Q: The target is energy transducer TonB from Prevotella sp., possibly one domain of it. Its sequence is: MKTINCIIMLLGMCMTINAQGLKTYSAHISVMKVEKKVEDKVFDVVEQYPSFPGGEGAMFSYISNNLQYPEKAQKNGIQGRVFIKFIVEKDGSISNVEVNRSVDPDLDNEAMRVIKNMPKWNPAKQNGTEVRAYYYVPVAFRLK
The starting binder is a nanobody, with this sequence: EVQLVESGGGLVQAGGSLRLSCVASGISGIILFRAWYRQPPGNERDWVATIEFSSISYADSVKGRFTVSRDNAKNTLYLQMNSLEPEDTATYYCWDILNEIWGQGTLVTVSS

The two are predicted to dock like this:
């Protein structure tokens, strides 16, 4: 049986007085025990999902008003919906923005840009308490 | 592992009603992006309804008769089917739009 520890190495000068002679030491590992921060769970399913300020309609208006169709993709007639996955934190900030379903590199990058620039969200709630939660937003690129 | 399980299918007479359920387990996606499809015997799979956030869309053939709803806490999508007709006979499938995963299907048979 061995204990696996997340150990922070504390680099320090070890000054030991060896009264009995034996080895070891101390620069050894003045291994500083890092308090391994247990990150809060990120919920996939919640009683109350996160929401954009003003609701879903406001979210789609924000996306529509801020979305810039990449010129190359537009010229090449590339369309589709990019699904962006991210975490809404307990304070409403967005983190871990990634493409969940890709369409085209240029569309993907633009979709991520728009999501990353969103204002803070209302966080998810579980049992009346704000929690970290995954959320997914489709960003549609359609040519008229 | 992600799984979708449909239930609630069965045999019903024309004019009757059924409520289908689609329960997700082990899934990291959220229920806000789900769809119902159906495959009539010997035919291709047809779109029935989609829910994206609070927006719900229906195929013309089921509008007014079918209603989608969901229970977010249970990660469950429902399809209430009213005024069933023999042409509604099909295997009904739940589709998770985000993970692109089908359920196993539940058979609905509407007798005339």
Where do the two meet?

A: First, a caution: every structure and every outcome here is computed, and no assay stands behind any of it. Residues are numbered sequentially along each chain, not by an antibody scheme. The modelled site on the target mixes greasy and charged surface. Phe83, Tyr136 and Pro138 form one greasy area, with Tyr135, Tyr49, Met59 and Phe60 offering more. Around them sit the acidic Asp44, Glu47 and Glu56 and the basic Arg81 and Arg101.

Q: And what does the nanobody place there?

A: From its first loop, CDR1, Ile30, Leu32 and Phe33 lie against the target's tyrosines, Phe83 and Pro138. From CDR2, Phe53 covers Glu56, Met59, Phe60, Tyr135 and Pro138, Ser54 hydrogen-bonds to Glu56, and Glu52 forms a salt bridge with Arg81. From CDR3, Leu98 rests on Phe83 and Tyr136, while Ile97 and Glu100 engage Arg101. Framework residues Asn72, Ala73 and Asn75 touch the loop from Val45 to Tyr49.

Q: Take the first mutant, Gly29Ile/Ile97Val. What do the old residues do?

A: Gly29, in CDR1, only grazes the target's Asp44 and Tyr136. Ile97, in CDR3, uses its backbone to hydrogen-bond with Arg101. With both changes, predicted binding is weaker, so the starting design remains the current lead. The mutant's pose isn't modelled reliably, so its new contacts are unknown. One possible reason is that isoleucine at 29 puts a greasy side chain near the charged Asp44, but the pair can't show which change costs more.

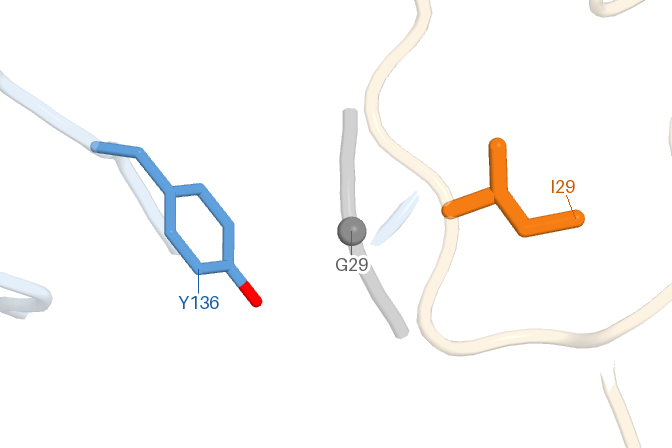
Gly29Ile near the target's Tyr136, with the old side chain in gray, the new one in orange and the target's residues in blue. Each close-up shows one of several predicted models, with close polar atoms joined by dashes; the text goes by what most predictions agree on, which may be fewer bonds.

Q: What about Ser28Leu/Ile97Tyr?

A: Ser28 sits in CDR1, against Asp44, and its backbone hydrogen-bonds to Tyr136. Ile97 has the same backbone bond to Arg101 as before. This mutant's predicted binding is much weaker, and the lead stays put. Again there is no trustworthy pose to read. Leucine is larger and greasier than serine, which probably suits the neighbourhood of Asp44 poorly, though the tyrosine may be just as much to blame.

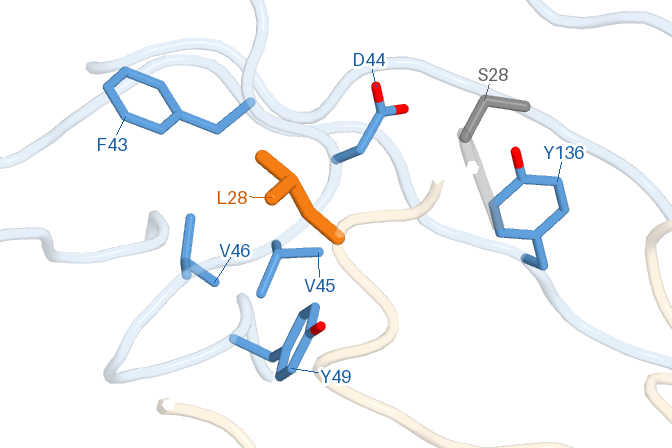
Ser28Leu, laid onto the earlier design's pose, near the target's Asp44, Tyr49 and Tyr136.

Q: Next is Ser54Ala/Ile97Arg.

A: Ser54, in CDR2, hydrogen-bonds to Glu56 through both its backbone and its side chain. Ile97 is still the residue whose backbone reaches Arg101. The prediction drops sharply to much weaker binding, and the mutant is set aside. Its contacts can't be modelled with confidence. Alanine has no hydroxyl, so the side-chain bond to Glu56 can't form, which may explain part of the loss. The share due to arginine at 97 is unresolved.

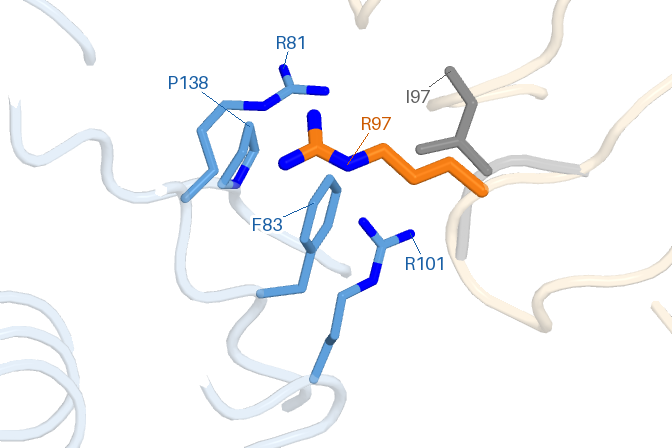
Ile97Arg, laid onto the earlier design's pose, near the target's Arg81, Phe83, Arg101 and Pro138.

Q: And Ile27Val/Ile31Phe, both in CDR1?

A: Both old residues are marginal: Ile27 lightly meets Asp44, and Ile31 lightly meets Tyr49. Even so, predicted binding is weaker with the two changes, and the current lead is still the starting design. The pose is too uncertain to list new contacts. Phenylalanine is much bulkier than isoleucine and may not fit beside Tyr49, but valine at 27 can't be cleared.

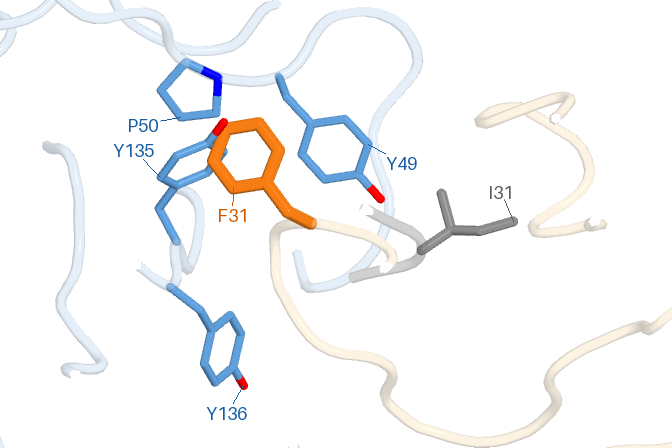
Ile31Phe, laid onto the earlier design's pose, near the target's Tyr49, Pro50, Tyr135 and Tyr136.

Q: Suppose the mutant is Ile31Thr/Leu98Met.

A: Ile31 is the residue with slight contact to Tyr49. Leu98, in CDR3, lies against Phe83 and Tyr136. Together the changes make predicted binding much weaker, so neither is kept. No dependable pose shows what replaces the old contacts. Threonine brings polarity to a greasy position, and methionine is a more flexible side chain than leucine; either could contribute.

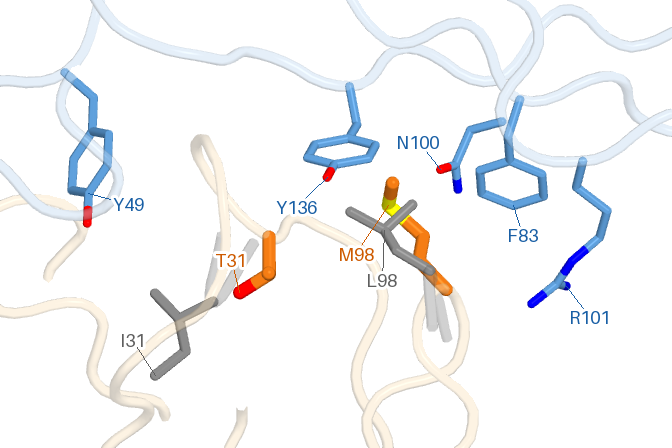
Leu98Met and Ile31Thr near the target's Tyr49, Phe83, Asn100, Arg101 and Tyr136.

Q: Now Ser28Gly/Phe53Leu.

A: Ser28 has its contact with Asp44 and its backbone bond to Tyr136. Phe53, in CDR2, spreads over Glu56, Met59, Phe60, Tyr135 and Pro138. Here predicted binding is much stronger, and this mutant becomes the current lead. Gly28 now just grazes Asp44, and Leu53 keeps Glu56, Phe60 and Tyr135 but gives up Met59 and Pro138. Elsewhere, Leu32 gains Tyr49 while Ala73 loses Glu47. On paper that is less contact, so the list doesn't explain the gain. Perhaps the smaller leucine simply fits better, but the glycine came with it.

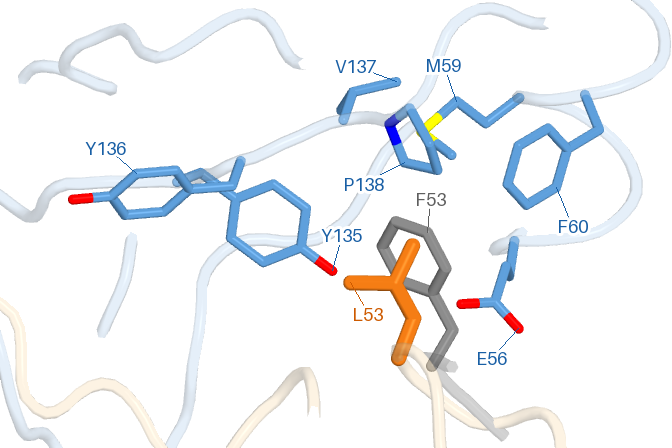
Phe53Leu near the target's Glu56, Met59, Phe60, Tyr135 and Pro138.

Q: On that lead, what does Leu98Ile do alone?

A: In the current lead, Leu98 rests on Phe83 and Tyr136, and its backbone hydrogen-bonds to Arg101. With isoleucine, predicted binding is about the same, and the lead is unchanged. Ile98 keeps both greasy contacts, though the backbone bond is no longer seen. The two side chains are equally greasy and equal in size, which probably accounts for the small effect.

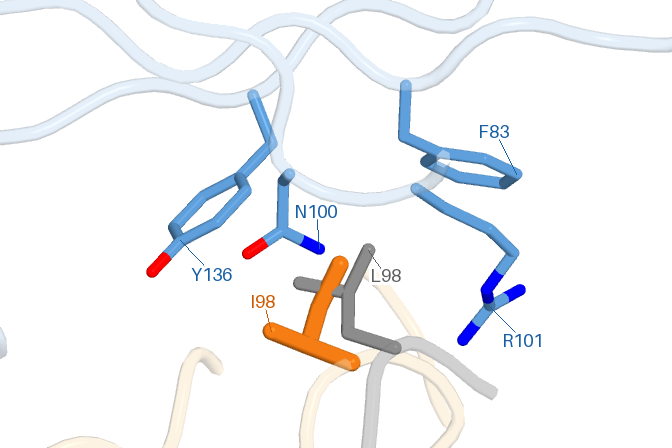
Leu98Ile near the target's Phe83, Asn100, Arg101 and Tyr136.

Q: And Ile30Val/Leu53Arg?

A: Ile30, in CDR1, packs against Tyr49 and Tyr136, and Leu53 against Glu56, Phe60 and Tyr135. The predicted result is much weaker binding, so both changes are dropped. Val30 keeps the same two partners. Arg53 forms a salt bridge with Glu56 and reaches Tyr135 and Pro138, but it leaves Phe60, and the neighbouring Ser54 loses its backbone bond to Glu56. A likely reading is that one new salt bridge doesn't repay putting a charge on a largely greasy patch.

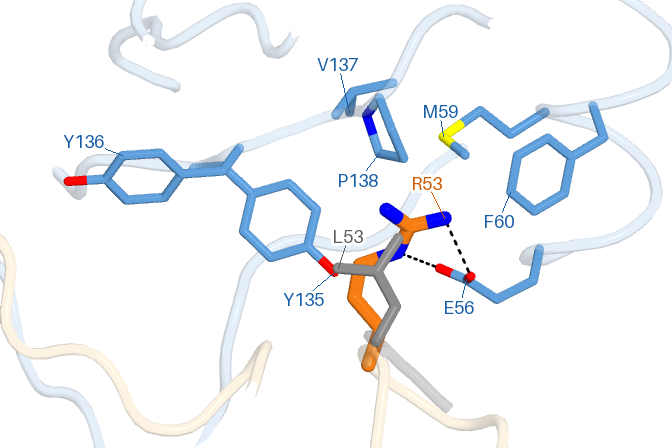
Leu53Arg near the target's Glu56, Met59, Phe60, Tyr135 and Pro138.

Q: Gly29 returns, this time as Gly29Gln.

A: In the current lead, Gly29 has only a faint contact with Val45. Glutamine leaves predicted binding essentially level, and the lead keeps its glycine. Gln29 lightly meets Asp44 as well as Val45. Being polar and uncharged, it is presumably tolerated at this edge without earning much there.

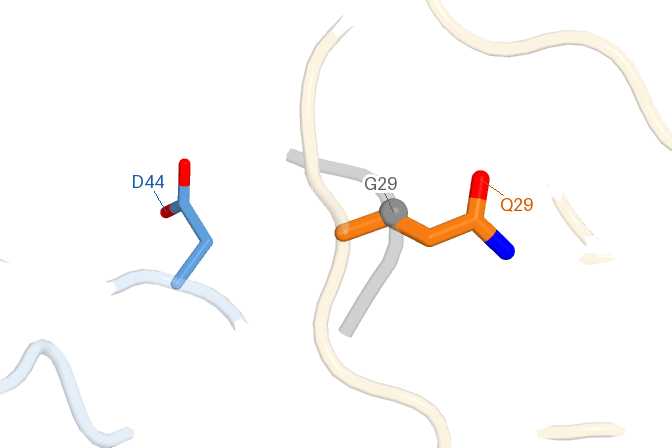
Gly29Gln near the target's Asp44.

Q: What about Gly29Ser/Glu100Arg?

A: Gly29 still has just that faint contact with Val45. Glu100, in CDR3, forms a salt bridge with Arg101, so the second change reverses its charge. Predicted binding is stronger, and the mutant takes over as the current lead. Ser29 touches Val45 as lightly as glycine did. Arg100 lies against Arg101, placing two positive charges close together. That should be unfavourable, so the contacts don't explain the gain, and the pair doesn't say which change brings it.

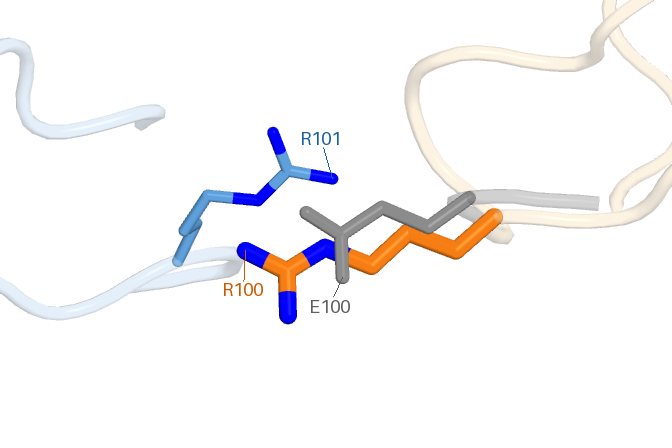
Glu100Arg near the target's Arg101.

Q: Then Ile31Val, on its own?

A: Ile31 still makes only slight contact with Tyr49. Valine gives stronger predicted binding, and since it is the sole change, the gain belongs to it. This is the new current lead. Val31 touches Tyr49 as lightly as before. Elsewhere, the side chain of Asn72 gains a hydrogen bond to the backbone of Glu47, while Gly28 loses a backbone bond to Asp44. Valine is slightly smaller and just as greasy, which may let the loop settle better.

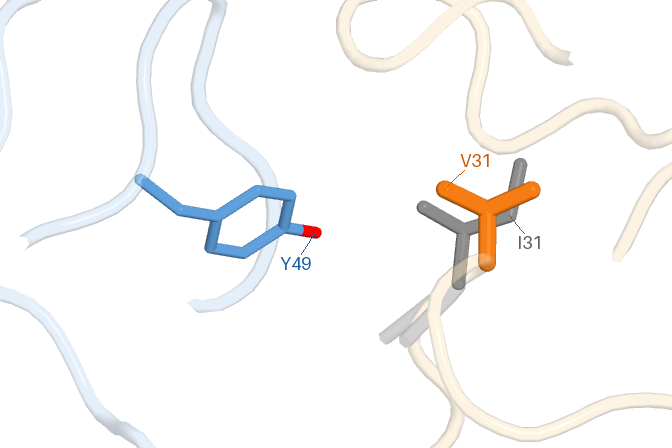
Ile31Val near the target's Tyr49.

Q: Consider Ile30Thr/Phe33Asn.

A: Ile30 packs against Tyr49 and Tyr136, and Phe33 against Phe83, Tyr136 and Pro138. With both replaced, predicted binding is much weaker, and the lead stands. The new pose can't be trusted in detail. Both changes swap a greasy side chain for a polar one facing greasy partners, which is a plausible cause, though their shares can't be separated.

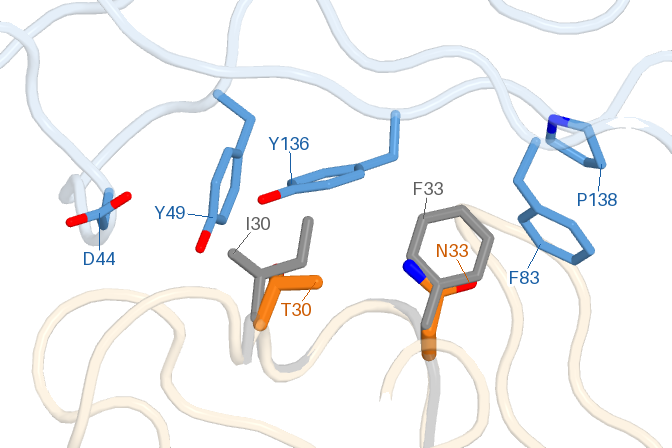
Phe33Asn and Ile30Thr, laid onto the earlier design's pose, near the target's Asp44, Tyr49, Phe83, Tyr136 and Pro138.

Q: And Leu53Phe/Arg100Lys?

A: Leu53 covers Glu56, Phe60 and Tyr135, while Arg100 lies against Arg101 despite the matching charge. Predicted binding is weaker, and the lead keeps leucine and arginine. Phe53 actually touches more: it adds Met59, Val137 and Pro138, and Ile30 picks up Tyr135. Lys100 behaves much like arginine. The bulkier ring may fit at some cost that the contacts don't reveal, but lysine could also share the blame.

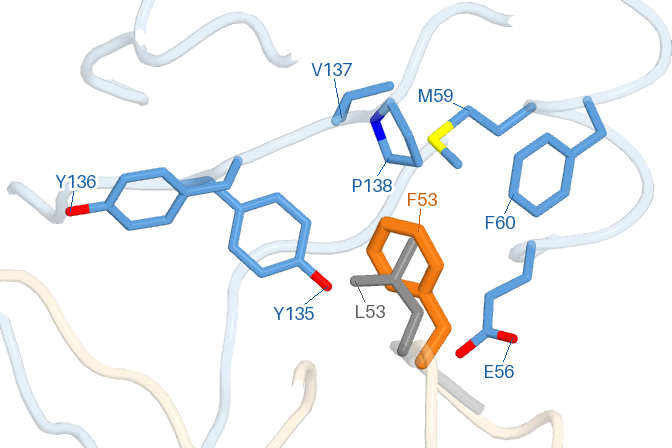
Leu53Phe near the target's Glu56, Met59, Phe60, Tyr135, Val137 and Pro138.

Q: How does Leu53Trp/Arg100Ile compare?

A: The old contacts are the same: Leu53 on Glu56, Phe60 and Tyr135, and Arg100 on Arg101. This mutant's predicted binding is much weaker, so it is not adopted. Trp53 reaches Met59, Val137 and Pro138 but leaves Phe60. Ile100 still meets Arg101, now without the like charge, and Ile27 and Ile30 gain contacts with Asp44 and Tyr135. Tryptophan's size is a reasonable suspect, but the change at 100 is not excluded.

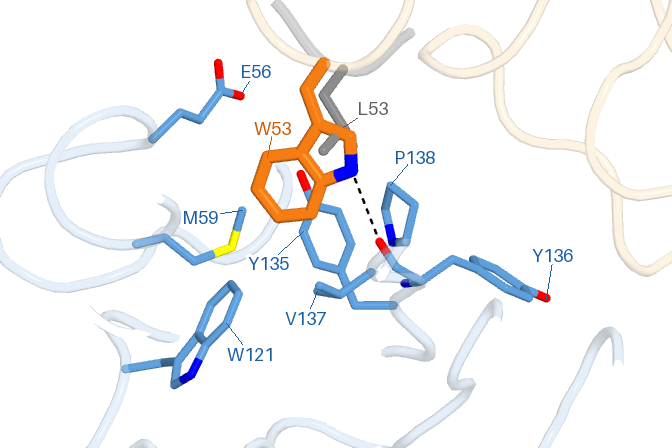
Leu53Trp near the target's Glu56, Met59, Trp121, Tyr135, Val137 and Pro138.

Q: What if the change is Leu98Phe alone?

A: Leu98 packs against Phe83 and Tyr136 and has its backbone bond to Arg101. Phenylalanine makes predicted binding much weaker, and the lead holds. Yet Phe98 keeps all of those contacts; the only listed loss is Arg100's packing on Arg101. The likeliest reason is size, with the larger ring crowding a place that leucine fills well.

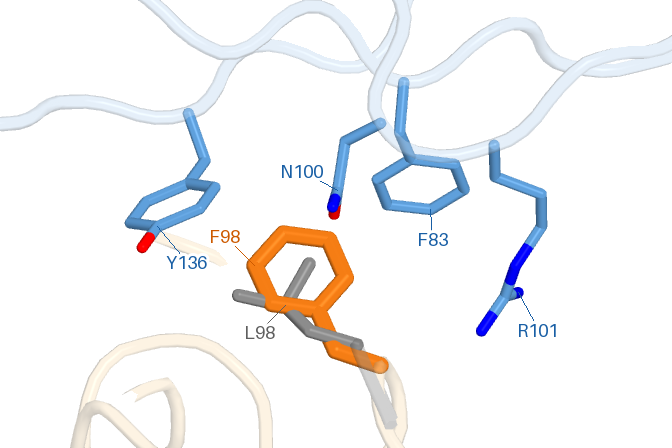
Leu98Phe near the target's Phe83, Asn100, Arg101 and Tyr136.

Q: And Leu53Ile/Leu98Gly?

A: Leu53 and Leu98 hold the greasy contacts already described. Losing both leaves predicted binding much weaker, and the current lead is kept. No reliable pose is available. Glycine has no side chain to cover Phe83 and Tyr136, which probably matters, but isoleucine at 53 is untested by itself.

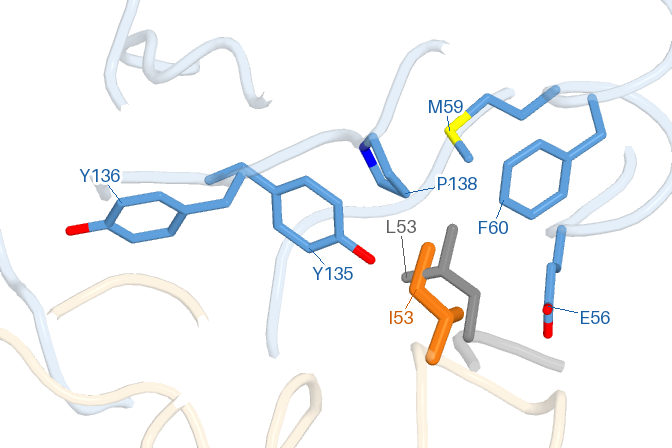
Leu53Ile near the target's Glu56, Met59, Phe60, Tyr135, Tyr136 and Pro138.

Q: So which design is best overall?

A: The Ile31Val mutant, which also carries Ser28Gly, Phe53Leu, Gly29Ser and Glu100Arg. Its predicted binding is much stronger than the starting design's, and its interface is modelled with confidence. Its sequence is: EVQLVESGGGLVQAGGSLRLSCVASGIGSIVLFRAWYRQPPGNERDWVATIELSSISYADSVKGRFTVSRDNAKNTLYLQMNSLEPEDTATYYCWDILNRIWGQGTLVTVSS

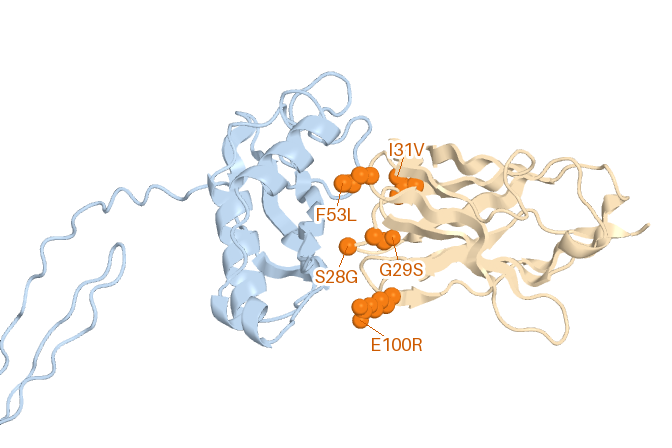
The whole final complex, with the target in pale blue, the binder in pale orange and the side chains that differ from the start as orange spheres.

Q: What does this target want from a binder?

A: The predictions favor a greasy core of well-sized side chains. At 98, leucine or isoleucine suits Phe83 and Tyr136; phenylalanine is too costly even alone, and methionine and glycine appear only in losing pairs. At 53, leucine looks best against Glu56, Phe60 and Tyr135, while arginine, phenylalanine, tryptophan and isoleucine all sit in weaker pairs. Phe33 and Ile30 are best kept greasy, with the doubt that their polar replacements were tried together.

Q: And around that core?

A: At 31, valine is the clear choice, and phenylalanine and threonine are doubtful. At 28, glycine belongs to a winning pair and leucine to a losing one. Position 29 accepts glutamine, and serine arrives with a gain, but isoleucine is a risk. Ser54 is worth keeping for its bonds to Glu56, and Ile97 too, since every pair that replaces it does worse. Arginine at 100 is favored despite Arg101, for reasons the contacts leave open. Glu52, paired with Arg81, and Leu32, on Tyr49 and Tyr135, also hold the interface, but no mutant tests them. Above all, avoid judging a change by contact alone: larger side chains at 53 and 98 keep or add contacts and still come with weaker predicted binding.